# Side-chain replacements in a minibinder against a DUF5063 protein

The target is a DUF5063 domain-containing protein from Bacteroidota.

Target sequence: MTIQLIYAINQVIKFGLEPNLTINKNERDLLLERSLINIYSLYFDINYEYDDADYKEYNEYKYADIRKNVEHNFPDFGFYTNALDILNLENKDNFGLGDATDDLTDIILDLLQIKWRIENNSPNDGLWYFQLIFHGHTQQHIIDLLNYLKQRK

Starting binder sequence: LAEYLKRLGELNKDVREAKRELDASGTDESRRAWQAAQAAFARVSEEYIVEYRKELAELANRPPRN

Modelled complex:
């Protein structure tokens, strides 16, 4: 499972790690969409055991240029209307402003920590964090970004 | 954020232990303990996500490290 997860993560994080990917717009968007769906699917396959190992702490400061690189690779990404509290049918004015660049940037930052924990600590630490962060943060960004990509077609 | 992740690791261990006890005994007491452990984990997870989102916003404004 971790080999497939790392492969899927690598397909997404390259858009934040490399400042000038040479890829046409339609191929770029298709690759991103497929890779996000693959990560989403792998979330349902998470299986790990907690251990008592003394794991190293993650340092996110090492990835300072992620948003800048996303902007370079997706100069055409923009804003969209995002409905909030969508299960409350009585609240007609609950809208926010979504930002596709921020969605992808936040997704990549989450994935970088998952990958770092797998590679530097253990598969258990990475999969535990994947379960935590995907449910609490990554999942909604993927849903929002996929909707944005769909609406642009 | 490290303090939250240490707490969550410990709470996750508590959930796993409570689940093993529930599977072994099947009592109402063991089920309530497992549910309580899950609730504690969920509450701290929500707190972590709030602080994590703040850290991500700050990261966007920080200079690169040497």
């Amino acid at each position: 499972m971790t080999i497939q997860l790392i492969y899927a993560i690598n397909q997404v994080i390259k858009f934040g790690l490399e400042p000038n990917l040479t890829i046409n717009k339609n191929e770029r968007d298709l690759l991103l969409e497929r890779s996000l769906i693959n990560i989403y699917s792998l979330y349902f396959d998470i299986n790990y055991e907690y251990d008592d190992a003394d794991y190293k702490e993650y340092n996110e400061y090492k990835y300072a240029d992620i948003r800048k690189n996303v902007e370079h690779n997706f100069p055409d990404f923009g804003f969209y209307t995002n409905a909030l509290d969508i299960l409350n049918l009585e609240n007609k004015d609950n809208f926010g402003l979504g930002d596709a660049t921020d969605d992808l940037t936040d997704i990549i930052l989450d994935l970088l920590q998952i990958k770092w924990r797998i590679e530097n600590n253990s598969p258990n630490d990475g999969l535990w964090y994947f379960q935590l962060i995907f449910h609490g943060h990554t999942q909604q960004h993927i849903i929002d970004l996929l909707n944005y990509l769909k609406q642009r077609k | 954020l490290a303090e939250y992740l240490k707490r969550l690791g410990e709470l996750n261990k508590d959930v796993r232990e409570a689940k093993r006890e529930l599977d072994a005994s099947g009592t109402d007491e063991s089920r309530r303990a497992w549910q309580a452990a899950q609730a504690a984990f969920a509450r701290v997870s929500e707190e972590y996500i709030v602080e994590y989102r703040k850290e991500l916003a700050e990261l966007a404004n920080r200079p690169p490290r040497n």

All structures and binding outcomes described here are computed predictions, and none has been measured experimentally.

## Aromatic residues of the second helix

Round 1 puts lysine in place of Tyr52, in the binder's second helix, and predicted affinity is lower than for the starting design. The tyrosine hydrogen-bonds to target Asp110 and lies against that residue, Ile133 and His137. Lysine could in principle pair with the aspartate, but the variant has no reliably modelled pose, so its contacts are unknown. A flexible, charged chain is probably a poor substitute for a ring that offers both packing and a hydroxyl. The starting design remains the incumbent, the best design so far.

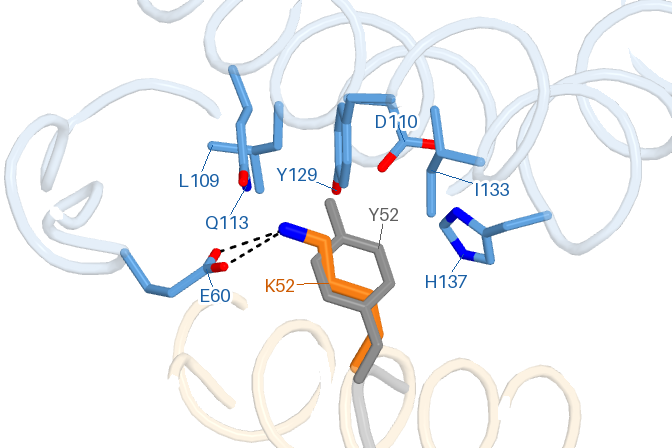
Lysine in place of binder Tyr52, with the old side chain in gray, the new one in orange and target residues, including Asp110, Ile133 and His137, in blue. Dashes in these pictures mark polar contacts in a single prediction; the text follows the consensus of the predictions, so the two can differ.

With methionine in place of binder Tyr48, the round 2 variant is predicted to bind far worse. This tyrosine, one helical turn before position 52, rests on target Tyr129 and Leu132 and forms a hydrogen bond with Tyr129. The variant again cannot be placed with confidence. Because methionine is nonpolar but has neither ring nor hydroxyl, the result suggests that hydrophobicity alone is insufficient here.

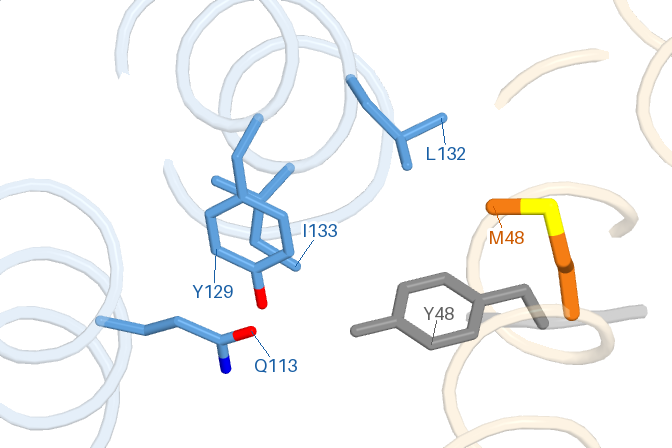
Methionine in place of binder Tyr48, with target Gln113, Tyr129, Leu132 and Ile133.

Round 3 tests tryptophan in place of binder Phe41 and leaves predicted affinity about the same. The phenylalanine only grazes target Trp128 and Leu132, whereas the larger indole packs against Leu132. The added nonpolar contact brings no evident benefit, and the incumbent keeps Phe41.

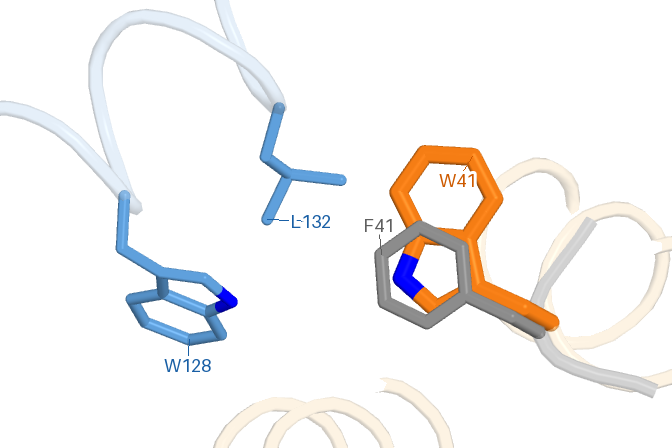
Tryptophan in place of binder Phe41, with target Trp128 and Leu132.

## Contacts along both helices

Round 4 combines glutamate in place of Lys6, in the binder's first helix, with lysine in place of Leu56, in its second. The calculation disfavors the pair. In the incumbent, Lys6 makes marginal contact with target Glu57, and Leu56 sits against target Leu109. No dependable pose emerges for the variant. An acid near Glu57 could be repelled, and a charge beside Leu109 could be costly to desolvate, but the two effects cannot be separated. Neither replacement is retained.

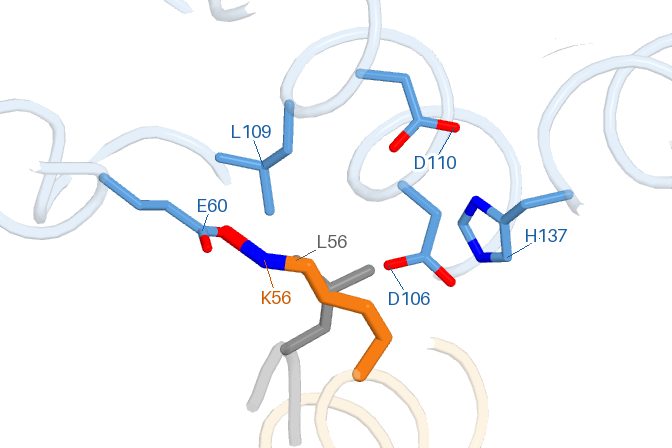
Lysine in place of binder Leu56, with target residues including Asp106, Leu109 and Asp110.

In round 5, lysine in place of binder Gly9 gives a far higher predicted affinity. With no side chain, this first-helix glycine scarcely reaches target Tyr50 and Trp128. The lysine forms a salt bridge with target Asp125 and lies along Trp128, an arrangement that suits a charged tip on a long aliphatic stem. These contacts appear to outweigh the nearby positive charge of target Arg117, and removing a glycine may also steady the helix.

Elsewhere, binder Leu59 and Ala60 gain packing against target Tyr63, to which binder Arg62 now hydrogen-bonds. Binder Glu55 is no longer close to the like charge of target Glu60, while binder Tyr52 loses its packing on target Asp110. The Lys9 variant becomes the incumbent.

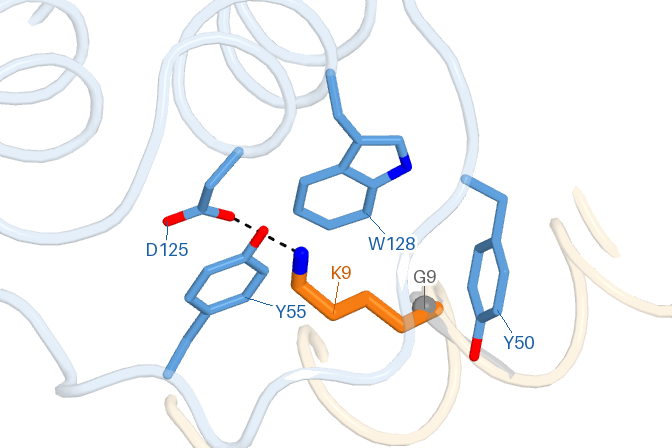
Lysine in place of binder Gly9, with target Tyr50, Tyr55, Asp125 and Trp128.

Round 6 introduces phenylalanine in place of both Arg16 and Glu55, and the resulting binder is predicted to bind better. In the first helix, Arg16 packs against target Tyr50, whereas Phe16 spreads across the target loop residues Tyr48, Glu49 and Tyr50. In the second, Glu55 has no persistent partner, whereas Phe55 meets target Tyr61. Binder Asn12 also gains contact with target Trp128, although binder Arg62 gives up its hydrogen bond to target Tyr63 and its salt bridges to Asp102 and Asp106.

Both new rings plausibly suit the target's tyrosine-rich loops, but neither can be credited individually. Both pass into the new incumbent alongside Lys9.

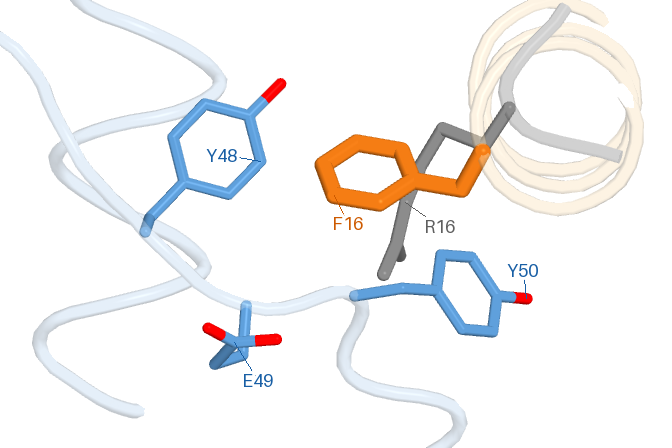
Phenylalanine in place of binder Arg16, with target Tyr48, Glu49 and Tyr50.

Round 7 pairs tyrosine in place of Leu8 with isoleucine in place of Phe16, both in the binder's first helix, and predicted affinity is far lower. Tyr8 touches the same target residues as the leucine, Trp128 and Leu132. Ile16 keeps contact with target Tyr50 but no longer covers Tyr48 or Glu49. Binder Asn12 loses its packing on Trp128, and binder Arg62 regains a salt bridge to target Asp102. Crowding at position 8, reduced loop coverage at position 16, or both could be responsible. The incumbent is unchanged.

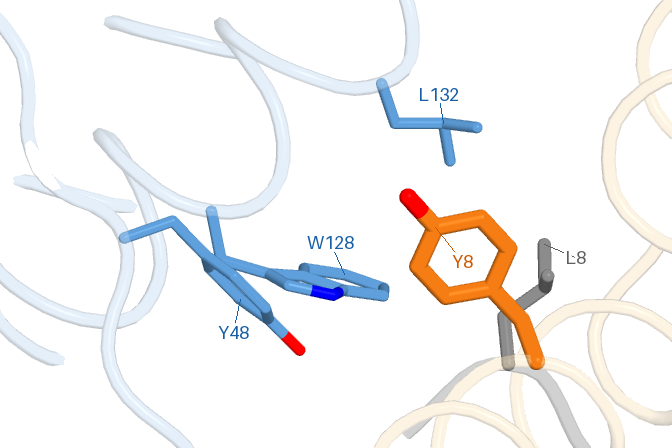
Tyrosine in place of binder Leu8, with target Tyr48, Trp128 and Leu132.

## The second helix opposite target Leu132 and Leu109

Phenylalanine in place of binder Tyr48, in round 8, makes no appreciable difference to predicted affinity. The hydrogen bond to target Tyr129 disappears with the hydroxyl, while the ring stays against Leu132. Taken with the methionine result, this suggests that the aromatic ring matters more than the hydrogen bond. The incumbent retains its tyrosine.

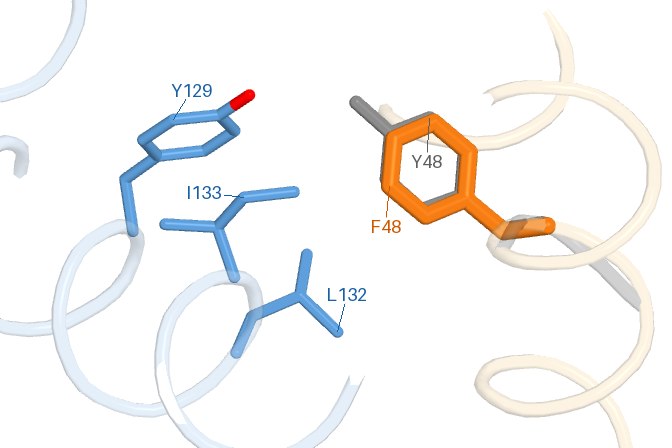
Phenylalanine in place of binder Tyr48, with target Tyr129, Leu132 and Ile133.

Round 9 puts tyrosine in place of binder Leu56, a replacement strongly disfavored by the calculation. In the current incumbent, the leucine only brushes target Asp106, Leu109 and His137. Tyrosine does pack against Leu109, but binder Leu59 loses contact with target Tyr63, as does binder Asn12 with target Trp128. The larger ring may fit only at the expense of other parts of the interface. Leu56 stays.

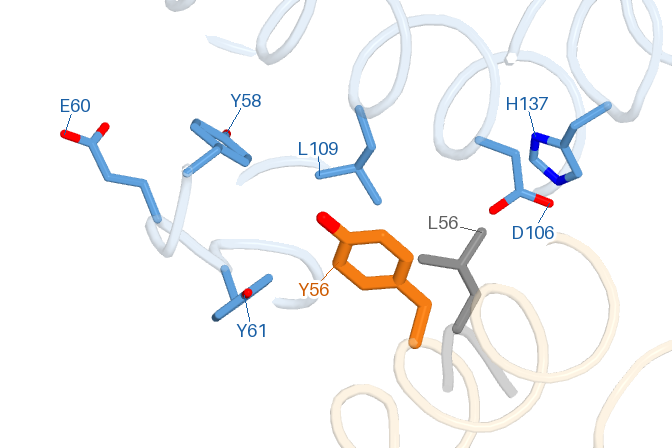
Tyrosine in place of binder Leu56, with target residues including Tyr61, Asp106, Leu109 and His137.

## The amino-terminal edge

In round 10, tryptophan in place of binder Leu1 lowers predicted affinity. Either side chain, at this position just ahead of the first helix, makes only glancing contact with target Tyr61. The contacts do not explain the loss, and the replacement is dropped.

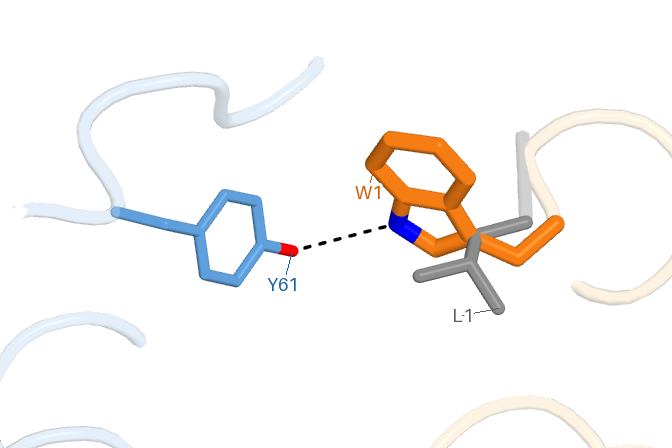
Tryptophan in place of binder Leu1, with target Tyr61.

With isoleucine in place of binder Leu5, the round 11 variant is predicted to bind about as well as the incumbent. Leucine packs against target Trp128 from the first helix, and isoleucine reaches both Trp128 and Tyr129. This aromatic surface seems to accept either aliphatic shape, and Leu5 is kept.

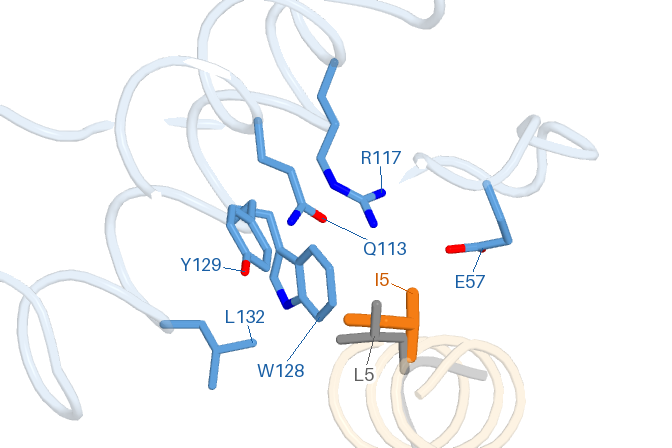
Isoleucine in place of binder Leu5, with target residues including Trp128, Tyr129 and Leu132.

## The middle of the second helix

Round 12 tests valine in place of binder Ile49, and the calculation shows no clear preference. Both β-branched residues lie over target Gly136, where the lack of a side chain exposes the helix backbone. The extra carbon of isoleucine appears dispensable, although Ile49 remains in the incumbent.

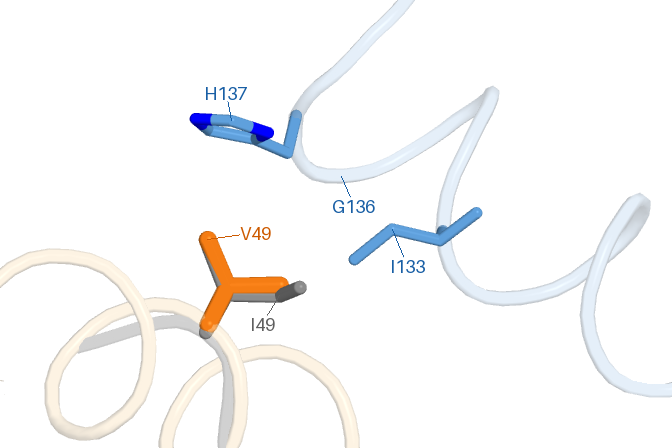
Valine in place of binder Ile49, with target Ile133, Gly136 and His137.

In round 13, glutamate in place of binder Tyr48 yields a design predicted to bind far worse. The tyrosine's hydrogen bond to target Tyr129 and its packing on Leu132 are lost, and glutamate finds no stable contact. The binder also shifts on the target: binder Phe16 leaves target Tyr48, and binder Tyr52 loses both its hydrogen bond to target Asp110 and its contact with His137. A carboxylate is probably ill suited to this largely nonpolar patch, consistent with the preference for a ring inferred from methionine and phenylalanine. The incumbent stands.

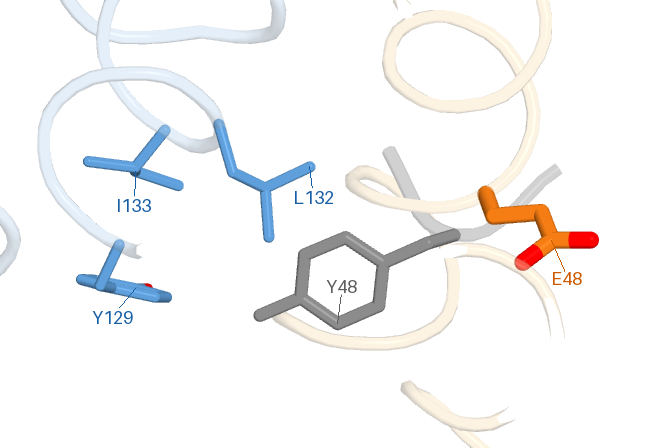
Glutamate in place of binder Tyr48, with target Tyr129, Leu132 and Ile133.

## The carboxy-terminal edge

Round 14 brings methionine in place of binder Leu59, with predicted affinity essentially unchanged. From the far end of the second helix, both side chains rest against target Tyr61 and Tyr63. The flexible thioether seems to supply an equivalent nonpolar surface, and the leucine is retained.

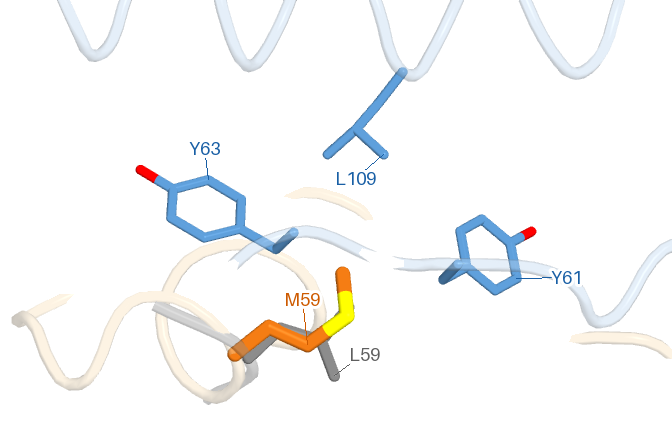
Methionine in place of binder Leu59, with target Tyr61, Tyr63 and Leu109.

Valine in place of binder Pro64, in round 15, is about neutral in the calculation. Neither residue makes lasting contact with the target from this terminal loop, which probably accounts for the indifference. The valine is not carried forward.

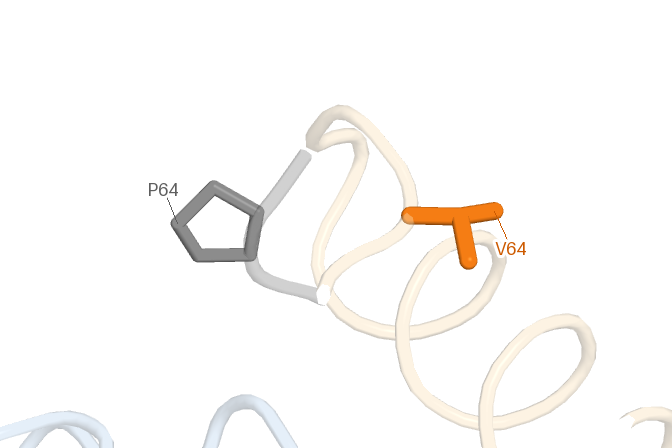
Valine in place of binder Pro64, with the old binder laid onto the new pose and no target residue near enough to be drawn.

## The second helix opposite target Trp128

Round 16 puts tyrosine in place of binder Phe41, and predicted affinity is higher. Phenylalanine merely skims target Trp128 and Leu132, whereas tyrosine forms a hydrogen bond with Trp128. Binder Asn12 meanwhile loses its packing on that tryptophan. Since tryptophan at position 41 adds packing without benefit in round 3, albeit in the starting background, the gain probably comes from a well-placed hydroxyl rather than from bulk. Tyr41 joins the incumbent.

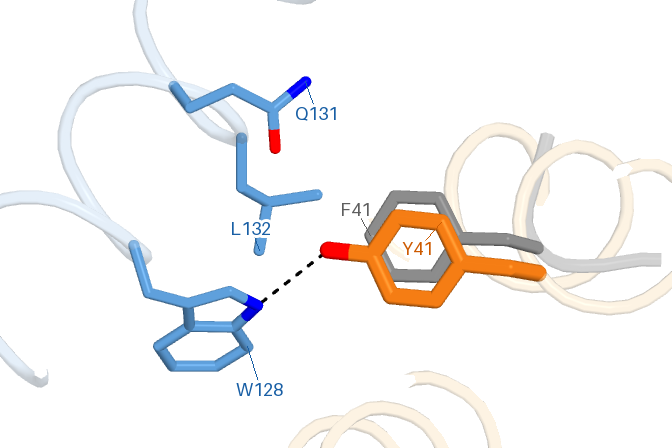
Tyrosine in place of binder Phe41, with target Trp128, Gln131 and Leu132.

## The interface as a whole

The best design of the series carries lysine in place of Gly9, phenylalanine in place of both Arg16 and Glu55, and tyrosine in place of Phe41. It is predicted to bind far better than the starting design, and its interface is modelled with confidence.

Final binder sequence: LAEYLKRLKELNKDVFEAKRELDASGTDESRRAWQAAQAAYARVSEEYIVEYRKFLAELANRPPRN

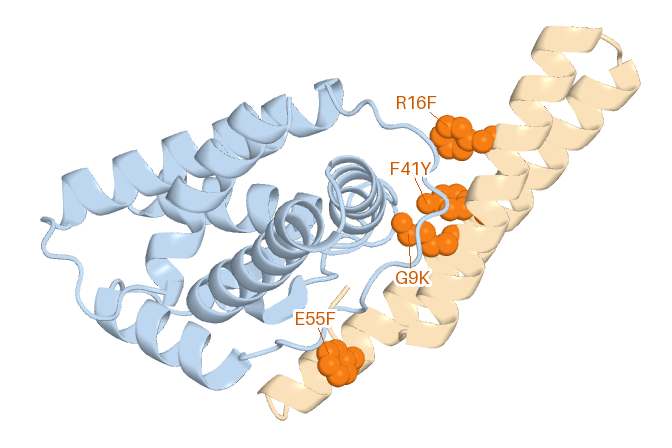
The whole final complex, with the target in pale blue, the binder in pale orange and the side chains that differ from the start as orange spheres.

On the binder's first helix, the predictions favor lysine at position 9, where it can lie on target Trp128 and pair with Asp125. Leucine or isoleucine serves at position 5, also against Trp128, and binder Leu8 covers target Leu132. Binder Asn12 hydrogen-bonds to target Tyr48 and binder Lys13 pairs with target Asp52, though neither position is varied. Phenylalanines at binder positions 16 and 55 are favored as a pair, facing the target loops around Tyr50 and Tyr61 respectively.

On the second helix, the predictions favor tyrosine at position 41 to hydrogen-bond with target Trp128, tyrosine or phenylalanine at 48 against Leu132, and tyrosine at 52 to engage Asp110, Ile133 and His137. Nonpolar positions 49 and 59 tolerate conservative replacements.

The calculation disfavors methionine or glutamate at binder position 48, lysine at 52, tyrosine at 56 and tryptophan at 1, as well as the combinations of Glu6 with Lys56 and of Tyr8 with Ile16. Overall, it favors nonpolar and aromatic side chains of fitting size, supported by polar groups that reach a specific partner on the target.